# What a binder needs on UPF0235 protein DCC73_08465: a walk through the trials

Our target was UPF0235 protein DCC73_08465, from Pseudomonadota.

Target sequence: MADQRAVPWQPEKDGLAVILRVTPKGGRDCLEGLAIDAAGRQTLKIRVAAPPEDGKANAAVCALLAKAFGVAKSAVRITRGELARDKRALIEGDAEALAKTAERLFGESV

Starting binder, a 71-residue minibinder: SSELEDVRAWIKWFLRNAEEAAADPDIDETLEDFEEILEENADDPRYKEVIRKFKILKAKIKAVRARRAAQ

The two are predicted to dock like this:
């Protein structure tokens, strides 16, 4: 059996919590996919031009997540790590539907 | 923001967070990306300060790595 690491998202009452890491981009802003942090936990790697302390970085993160999950940008907010590379976002909505979307976007390939 | 302003801001962030930068599995790729941008603009006076700061950053990451390897 392969080692099963916890995915970087979790359904909550008000939506889907996502653990993410802001990374310098070599191109345009994008959701890169799953990566492993220094502690061995999964995180969603997001490439952005602006550093993590800049409000533009948080805006870009929210815009990328909103686009990927098909929700309004106002439905996505940073709930932890607003000035840090490691951030927590909440995507407001139907938590189980959002979890299915995350699995489709970033889960195991066929 | 311009490419110069973004690179300057990231280098400033990494200089303040050199321990995290040295431990980052992506840091070598990031340094290569920054170096390419800075080399392409080496003759542009607007890049002079950020090129100097980048050299300091590389030295600082190397020093942190050497210290950790000696532990």
């Amino acid at each position: 059996m392969a080692d099963q690491r916890a995915v970087p998202w979790q359904p909550e009452k008000d939506g889907l919590a996502v653990i993410l890491r802001v990374t310098p981009k070599g191109g345009r802003d994008c959701l890169e996919g799953l990566a492993i942090d220094a502690a061995g936990r999964q995180t969603l790697k997001i490439r952005v031009a602006a550093p993590p302390e800049d409000g533009k970085a948080n805006a870009a993160v929210c815009a990328l997540l909103a686009k990927a999950f098909g929700v309004a940008k106002s439905a996505v907010r940073i709930t932890r790590g607003e000035l840090a590379r490691d951030k927590r976002a909440l995507i407001e909505g139907d938590a189980e539907a959002l979890a299915k979307t995350a699995e489709r976007l970033f889960g195991e390939s066929v | 923001s311009s490419e110069l302003e973004d690179v300057r801001a990231w280098i400033k962030w990494f200089l303040r967070n050199a321990e995290e930068a040295a431990a980052d599995p992506d840091i070598d790729e990031t340094l290569e990306d920054f170096e390419e941008i800075l080399e392409e603009n080496a003759d542009d006076p607007r890049y002079k300060e950020v090129i100097r700061k980048f050299k300091i950053l590389k030295a600082k990451i190397k020093a942190v790595r050497a210290r950790r390897a000696a532990q």

Every structure and every binding outcome described here was computed, and none was measured in a laboratory.

## 1. W13→Y with A21→E

The first trial made two replacements in the binder's first helix: W13→Y and A21→E. The modelled interaction got stronger, and both entered the baseline. W13 had lain against P52, E53 and R85 of the target, with a hydrogen bond to E53. Y13 kept those three neighbours but lost that bond. A21 had no steady partner, whereas E21 formed salt bridges with the target's R21 and R85. A new acid facing two arginines probably helped, though this trial couldn't separate the two replacements.

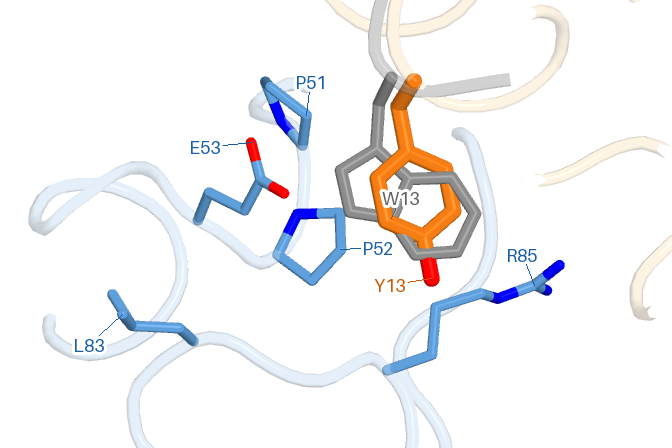
The binder's W13→Y replacement, old side chain gray and new one orange, is shown with target residues P51, P52, E53, L83 and R85 in blue. Each close-up shows one of several predicted models, with close polar atoms joined by dashes; the text counts only contacts that most of the models share.

## 2. D33→V

Next came a single replacement in the second helix, D33→V. Again the modelled interaction got stronger, and V33 joined the baseline. D33 had formed a salt bridge with the target's R47. V33 gave that up and rested against K25 instead. The likely reason is that valine can use the greasy stretch of a lysine side chain, while the binder's E29 still held R47. An acid lost is not always a loss overall.

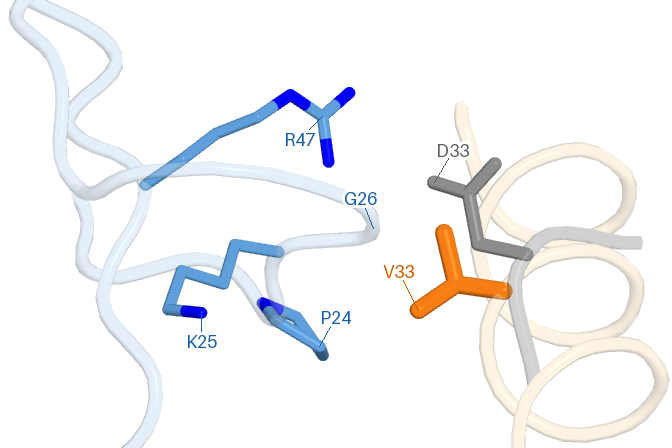
The binder's D33→V replacement is shown beside target residues P24, K25, G26 and R47.

## 3. D6→L with T30→E

Trial 3 paired D6→L, in the first helix, with T30→E, in the second. Together they made the modelled interaction weaker, so the baseline stayed as it was. On paper the contacts looked good. D6 had touched A49 of the target and sat near D54, an acid facing an acid; L6 touched both A49 and A50. T30 had leaned on P24, and E30 kept that contact, reached T23 and added a salt bridge with R85. The contacts don't explain the drop, and the trial doesn't say which replacement caused it.

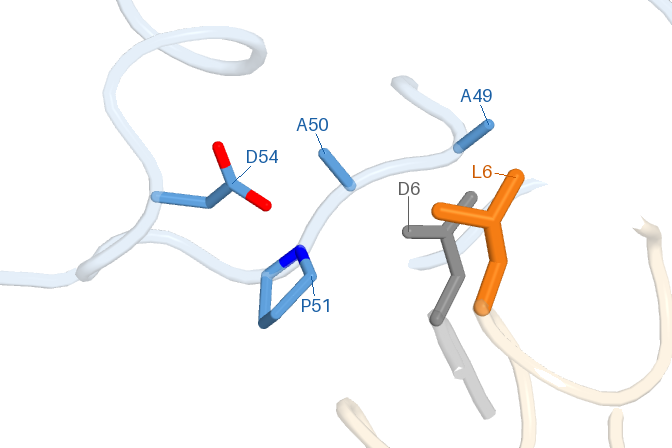
The binder's D6→L replacement is shown with target residues A49, A50, P51 and D54.

## 4. E29→W with I37→Q

Two positions in the second helix changed here: E29→W and I37→Q. The modelled interaction weakened, and neither replacement was kept. E29 had formed salt bridges with K45 and R47 on one of the target's strands. W29 lay against R47 but could offer no negative charge. I37 had made only a marginal contact with K25, and Q37 had no steady one. Losing the acid between two basic residues is the more likely cause, but the pair was tested together.

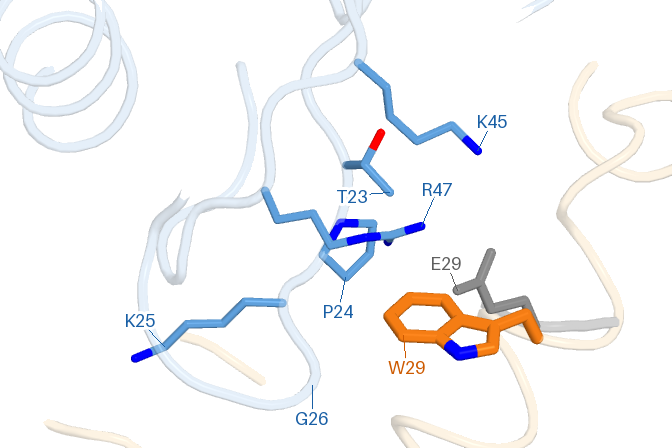
The binder's E29→W replacement is shown with target residues T23, P24, K25, G26, K45 and R47.

## 5. D24→R with F34→W

This trial combined D24→R, in the loop between the helices, with F34→W, in the second helix. The predicted interaction became much weaker, and the baseline held. D24 had paired with R21 and R85 of the target. R24 found a new partner in D86 but now sat near R85, positive beside positive. W34 still rested on P24, as F34 had. Nearby, the binder's P25 lost its contacts with D37 and A38. Charge repulsion at R24 may have contributed, although the tryptophan can't be cleared.

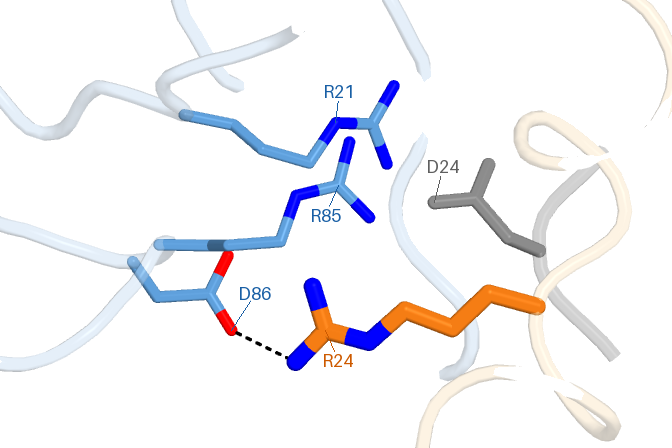
The binder's D24→R replacement is shown with target residues R21, R85 and D86.

## 6. W10→M with P25→V

Now W10→M, in the first helix, went in alongside P25→V, in the loop. Modelled binding fell sharply, and both were dropped. W10 had covered a broad patch of the target, from V22, T23 and P24 across to A50, P51, P52 and R85, with hydrogen bonds to the backbone of A49 and A50. M10 reached a smaller set and made none of those bonds. P25 had touched D37 and A38, while V25 had only a slight contact with K45. The whole binder also shifted in the model. Methionine probably couldn't replace the wide aromatic surface, but the blame is shared with P25→V.

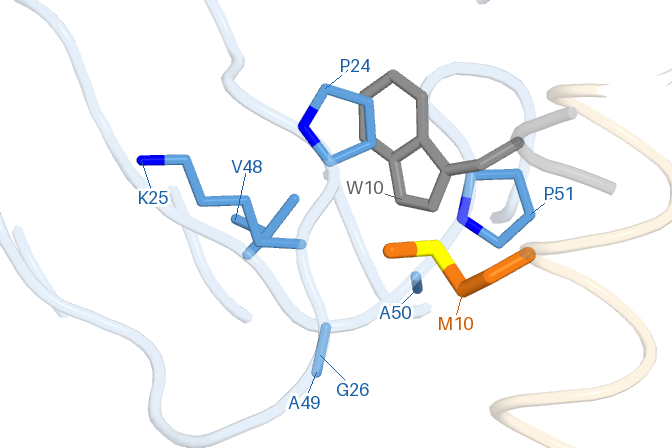
The binder's W10→M replacement is shown with target residues P24, K25, G26, V48, A49, A50 and P51.

## 7. E29→Y with T30→Y

Trial 7 placed two tyrosines side by side in the second helix, E29→Y and T30→Y. The modelled interaction got weaker, and the baseline was unchanged. Y29 had no steady target contact, so the salt bridges to K45 and R47 were gone. Y30 did rather well by itself, touching T23 and P24 and forming a hydrogen bond with K45. As with W29, the missing negative charge is a plausible reason, with the same caution about a paired trial.

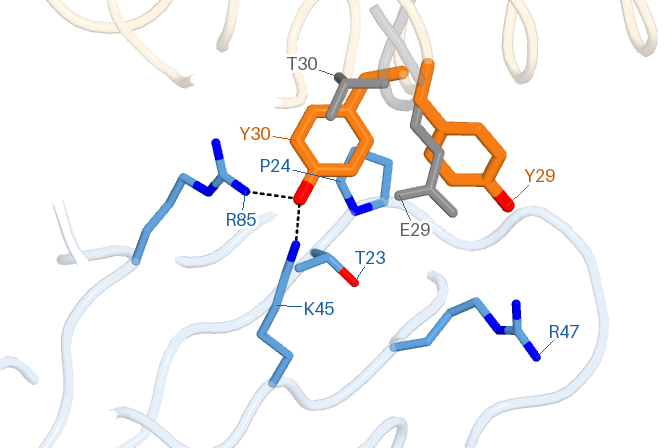
The binder's E29→Y and T30→Y replacements are shown with target residues T23, P24, K45, R47 and R85.

## 8. D24→Y

Back in the loop, D24→Y was tried alone. It weakened the modelled interaction and was not carried forward. Y24 lay against R21 and A38 of the target instead of pairing with R21 and R85. Around it, W10 lost its contact with R85, and P25 lost D37 and A38. A bulky ring may have crowded these neighbours, since the large R24 had also cost P25 its contacts.

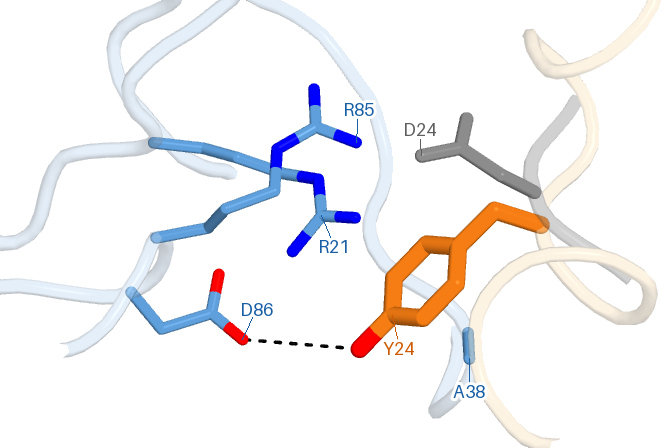
The binder's D24→Y replacement is shown with target residues R21, A38, R85 and D86.

## 9. F14→I with D24→Q

The same loop position came up again, as D24→Q, together with F14→I in the first helix. This time the modelled interaction grew stronger, and both replacements joined the baseline. Q24 gave up the salt bridges but stayed against R21. I14 exchanged F14's contact with P24 for a faint one with R85. Elsewhere, Y13 gained a hydrogen bond to the backbone of R85, and D26 moved its salt bridge from K45 to R21. Q24 is smaller than Y24 or R24, and P25 kept its place, which may be part of the answer. How much I14 contributed is unknown.

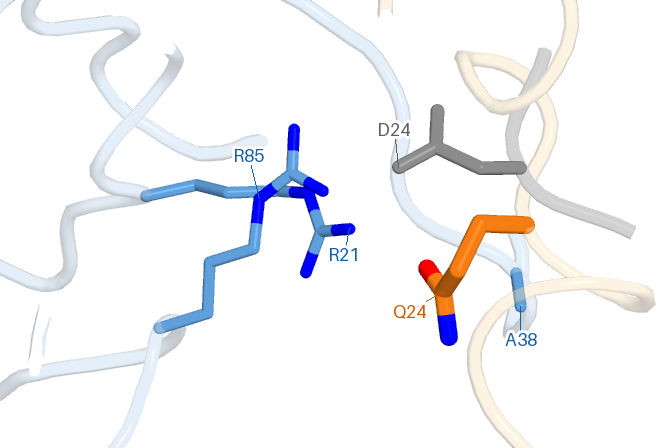
The binder's D24→Q replacement is shown with target residues R21, A38 and R85.

## 10. D6→N

At D6→N, near the start of the first helix, the modelled interaction was essentially unchanged, and the baseline kept D6. By now D6 touched A49 and A50, formed a salt bridge with K56 and still sat near D54. N6, without a charge, touched A49 and P51. Perhaps losing the attraction to K56 was offset by losing the repulsion from D54.

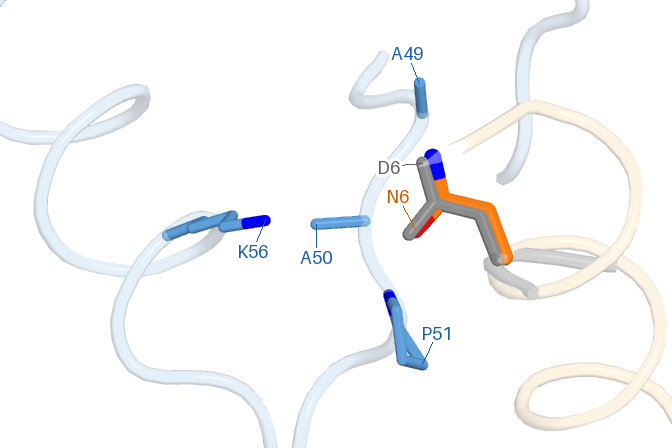
The binder's D6→N replacement is shown with target residues A49, A50, P51 and K56.

## 11. A9→G

A very small change followed in the first helix: A9→G. The modelled interaction got stronger, and G9 entered the baseline. A9 had rested on P51 of the target, and G9 hardly met it. The contacts therefore don't explain the gain. Glycine often loosens helices, so this result is best kept to this one position.

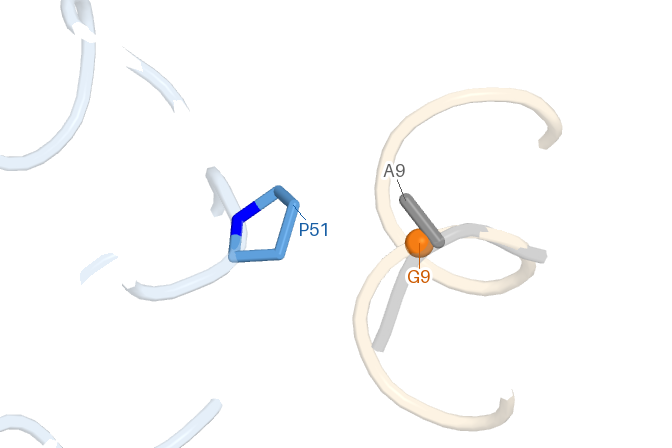
The binder's A9→G replacement is shown beside target residue P51.

## 12. E29→V with T30→S

Trial 12 returned to the second helix with E29→V and T30→S. The outcome was a weaker modelled interaction, and the baseline stood. S30 kept both contacts of T30, one against P24 and a hydrogen bond with R85. V29 had only a slight contact with R47 and no salt bridge to it or to K45. That points towards the lost acid, without proving it.

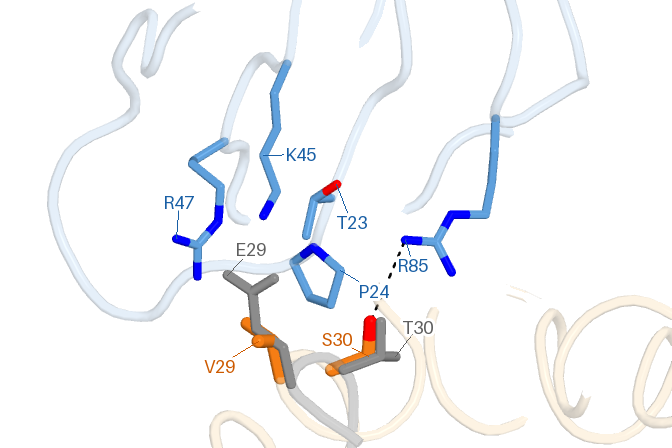
The binder's E29→V and T30→S replacements are shown with target residues T23, P24, K45, R47 and R85.

## 13. Y13→F

Y13→F, in the first helix, removed a single hydroxyl group. The modelled interaction weakened, and Y13 stayed. F13 still lay against P52, E53 and R85 of the target, but the hydrogen bond to the backbone of R85 was gone. With the ring's contacts intact, the missing polar group is the likely reason.

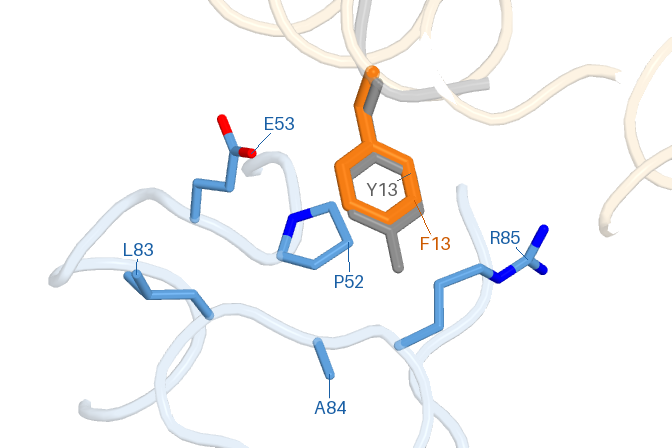
The binder's Y13→F replacement is shown with target residues P52, E53, L83, A84 and R85.

## 14. D6→N with Q24→D

Here D6→N was combined with Q24→D, which put the original loop residue back. The modelled interaction got weaker, and neither was kept. D24 recovered its salt bridges with R21 and R85, but D26 lost its own to the same two arginines and turned to K45. The acids may have been competing for the same partners. Because D6→N had made little difference by itself, suspicion falls on D24, though only tentatively.

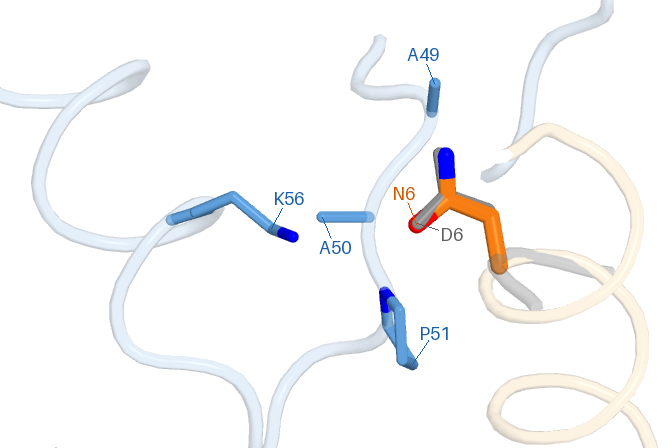
The binder's D6→N replacement is shown with target residues A49, A50, P51 and K56.

## 15. E29→K

E29→K tested the second helix's acid on its own, reversing its charge. Modelled binding became much weaker, and E29 remained. K29 had no steady target contact, where E29 had bridged K45 and R47. A positive side chain facing two positive ones would be expected to repel them.

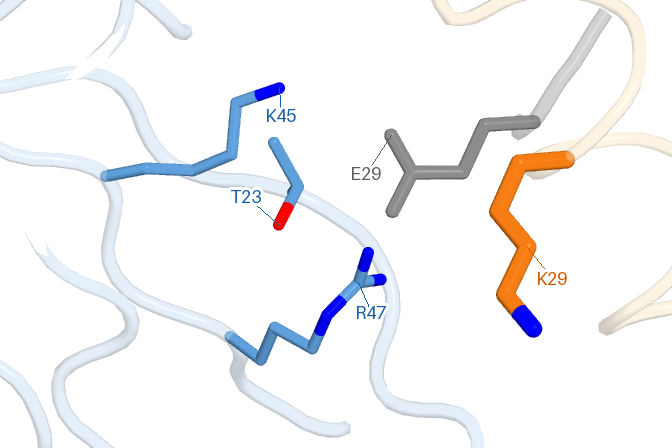
The binder's E29→K replacement is shown with target residues T23, K45 and R47.

## 16. E21→A

E21→A undid one of the earliest replacements, in the first helix. The modelled interaction weakened, and E21 was retained. A21 had no steady contact, so the salt bridges to R21 and R85 disappeared. E20 picked up a salt bridge with R21, but this evidently didn't make up the difference. Losing the negative charge is the simplest explanation.

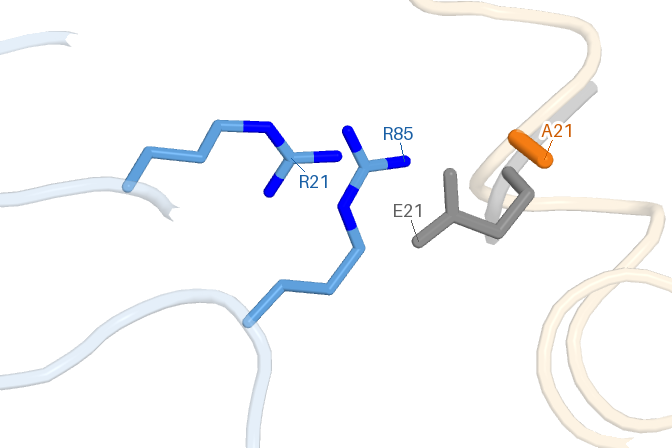
The binder's E21→A replacement is shown with target residues R21 and R85.

## 17. E21→D with D26→I

The last trial joined E21→D, in the first helix, with D26→I, in the loop. The predicted interaction was far weaker, and the baseline stayed. The model could not place this variant reliably on the target, so its new contacts can't be read. In the baseline, E21 and D26 had both formed salt bridges with R21 and R85. Isoleucine cannot supply that charge, which may matter, but the shorter acid at 21 changed too.

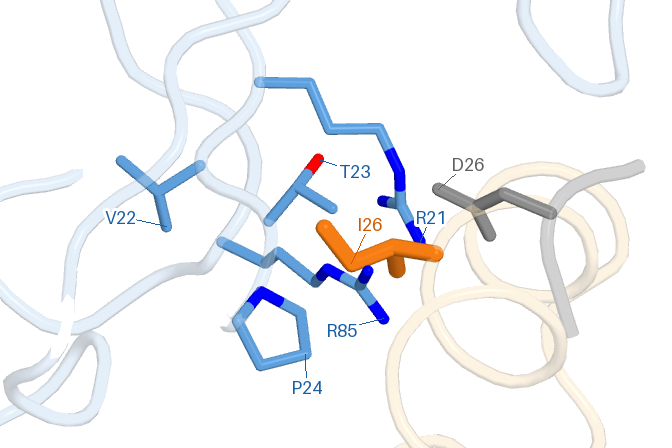
The binder's D26→I replacement, laid onto the earlier design's pose, is shown with target residues R21, V22, T23, P24 and R85.

## The final design and what this target wants

The best design was therefore the one reached at trial 11, with Y13, E21, V33, I14, Q24 and G9 in place. Its modelled interaction was far stronger than the starting design's.

Final binder: SSELEDVRGWIKYILRNAEEEAAQPDIDETLEVFEEILEENADDPRYKEVIRKFKILKAKIKAVRARRAAQ

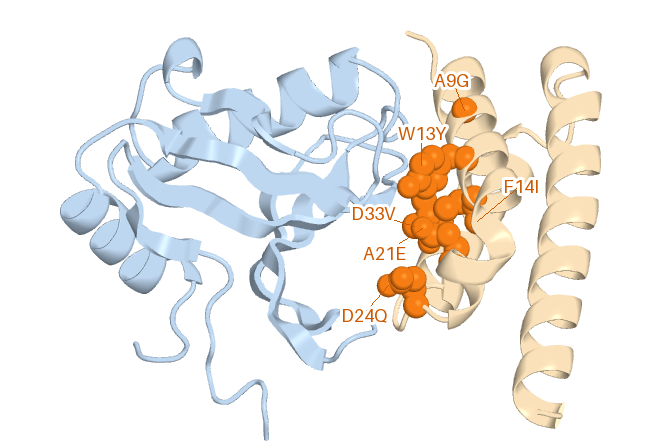
The whole final complex is shown with the target in pale blue, the binder in pale orange and the side chains that differ from the start as orange spheres.

The predictions favor a binder that answers this target's basic residues with well-placed acids. E29, facing K45 and R47, is the clearest case: every replacement tried there came out weaker, and lysine, tested alone, was much weaker. E21, facing R21 and R85, is supported by its own single trial. D26 serves the same arginines, but its one test was shared.

More acid is not automatically better. V33 beat D33 beside K25, and Q24 seems to suit its loop better than aspartate, or than the larger tyrosine and arginine, although only tyrosine was tested there alone.

The first helix should offer an aromatic face. At position 13, tyrosine is favored over phenylalanine because its hydroxyl group appears to matter next to R85. At position 10, keep the broad tryptophan over the target's proline and alanine patch, remembering that methionine was tried only alongside a loop change. T30 and F34, both resting on P24, are also best left alone, with the same doubt.

Position 6 tolerates asparagine, and position 9 favors glycine for reasons the contacts don't show. Above all, avoid placing positive charge against K45, R47 or R85, and avoid giving up the acids that hold them.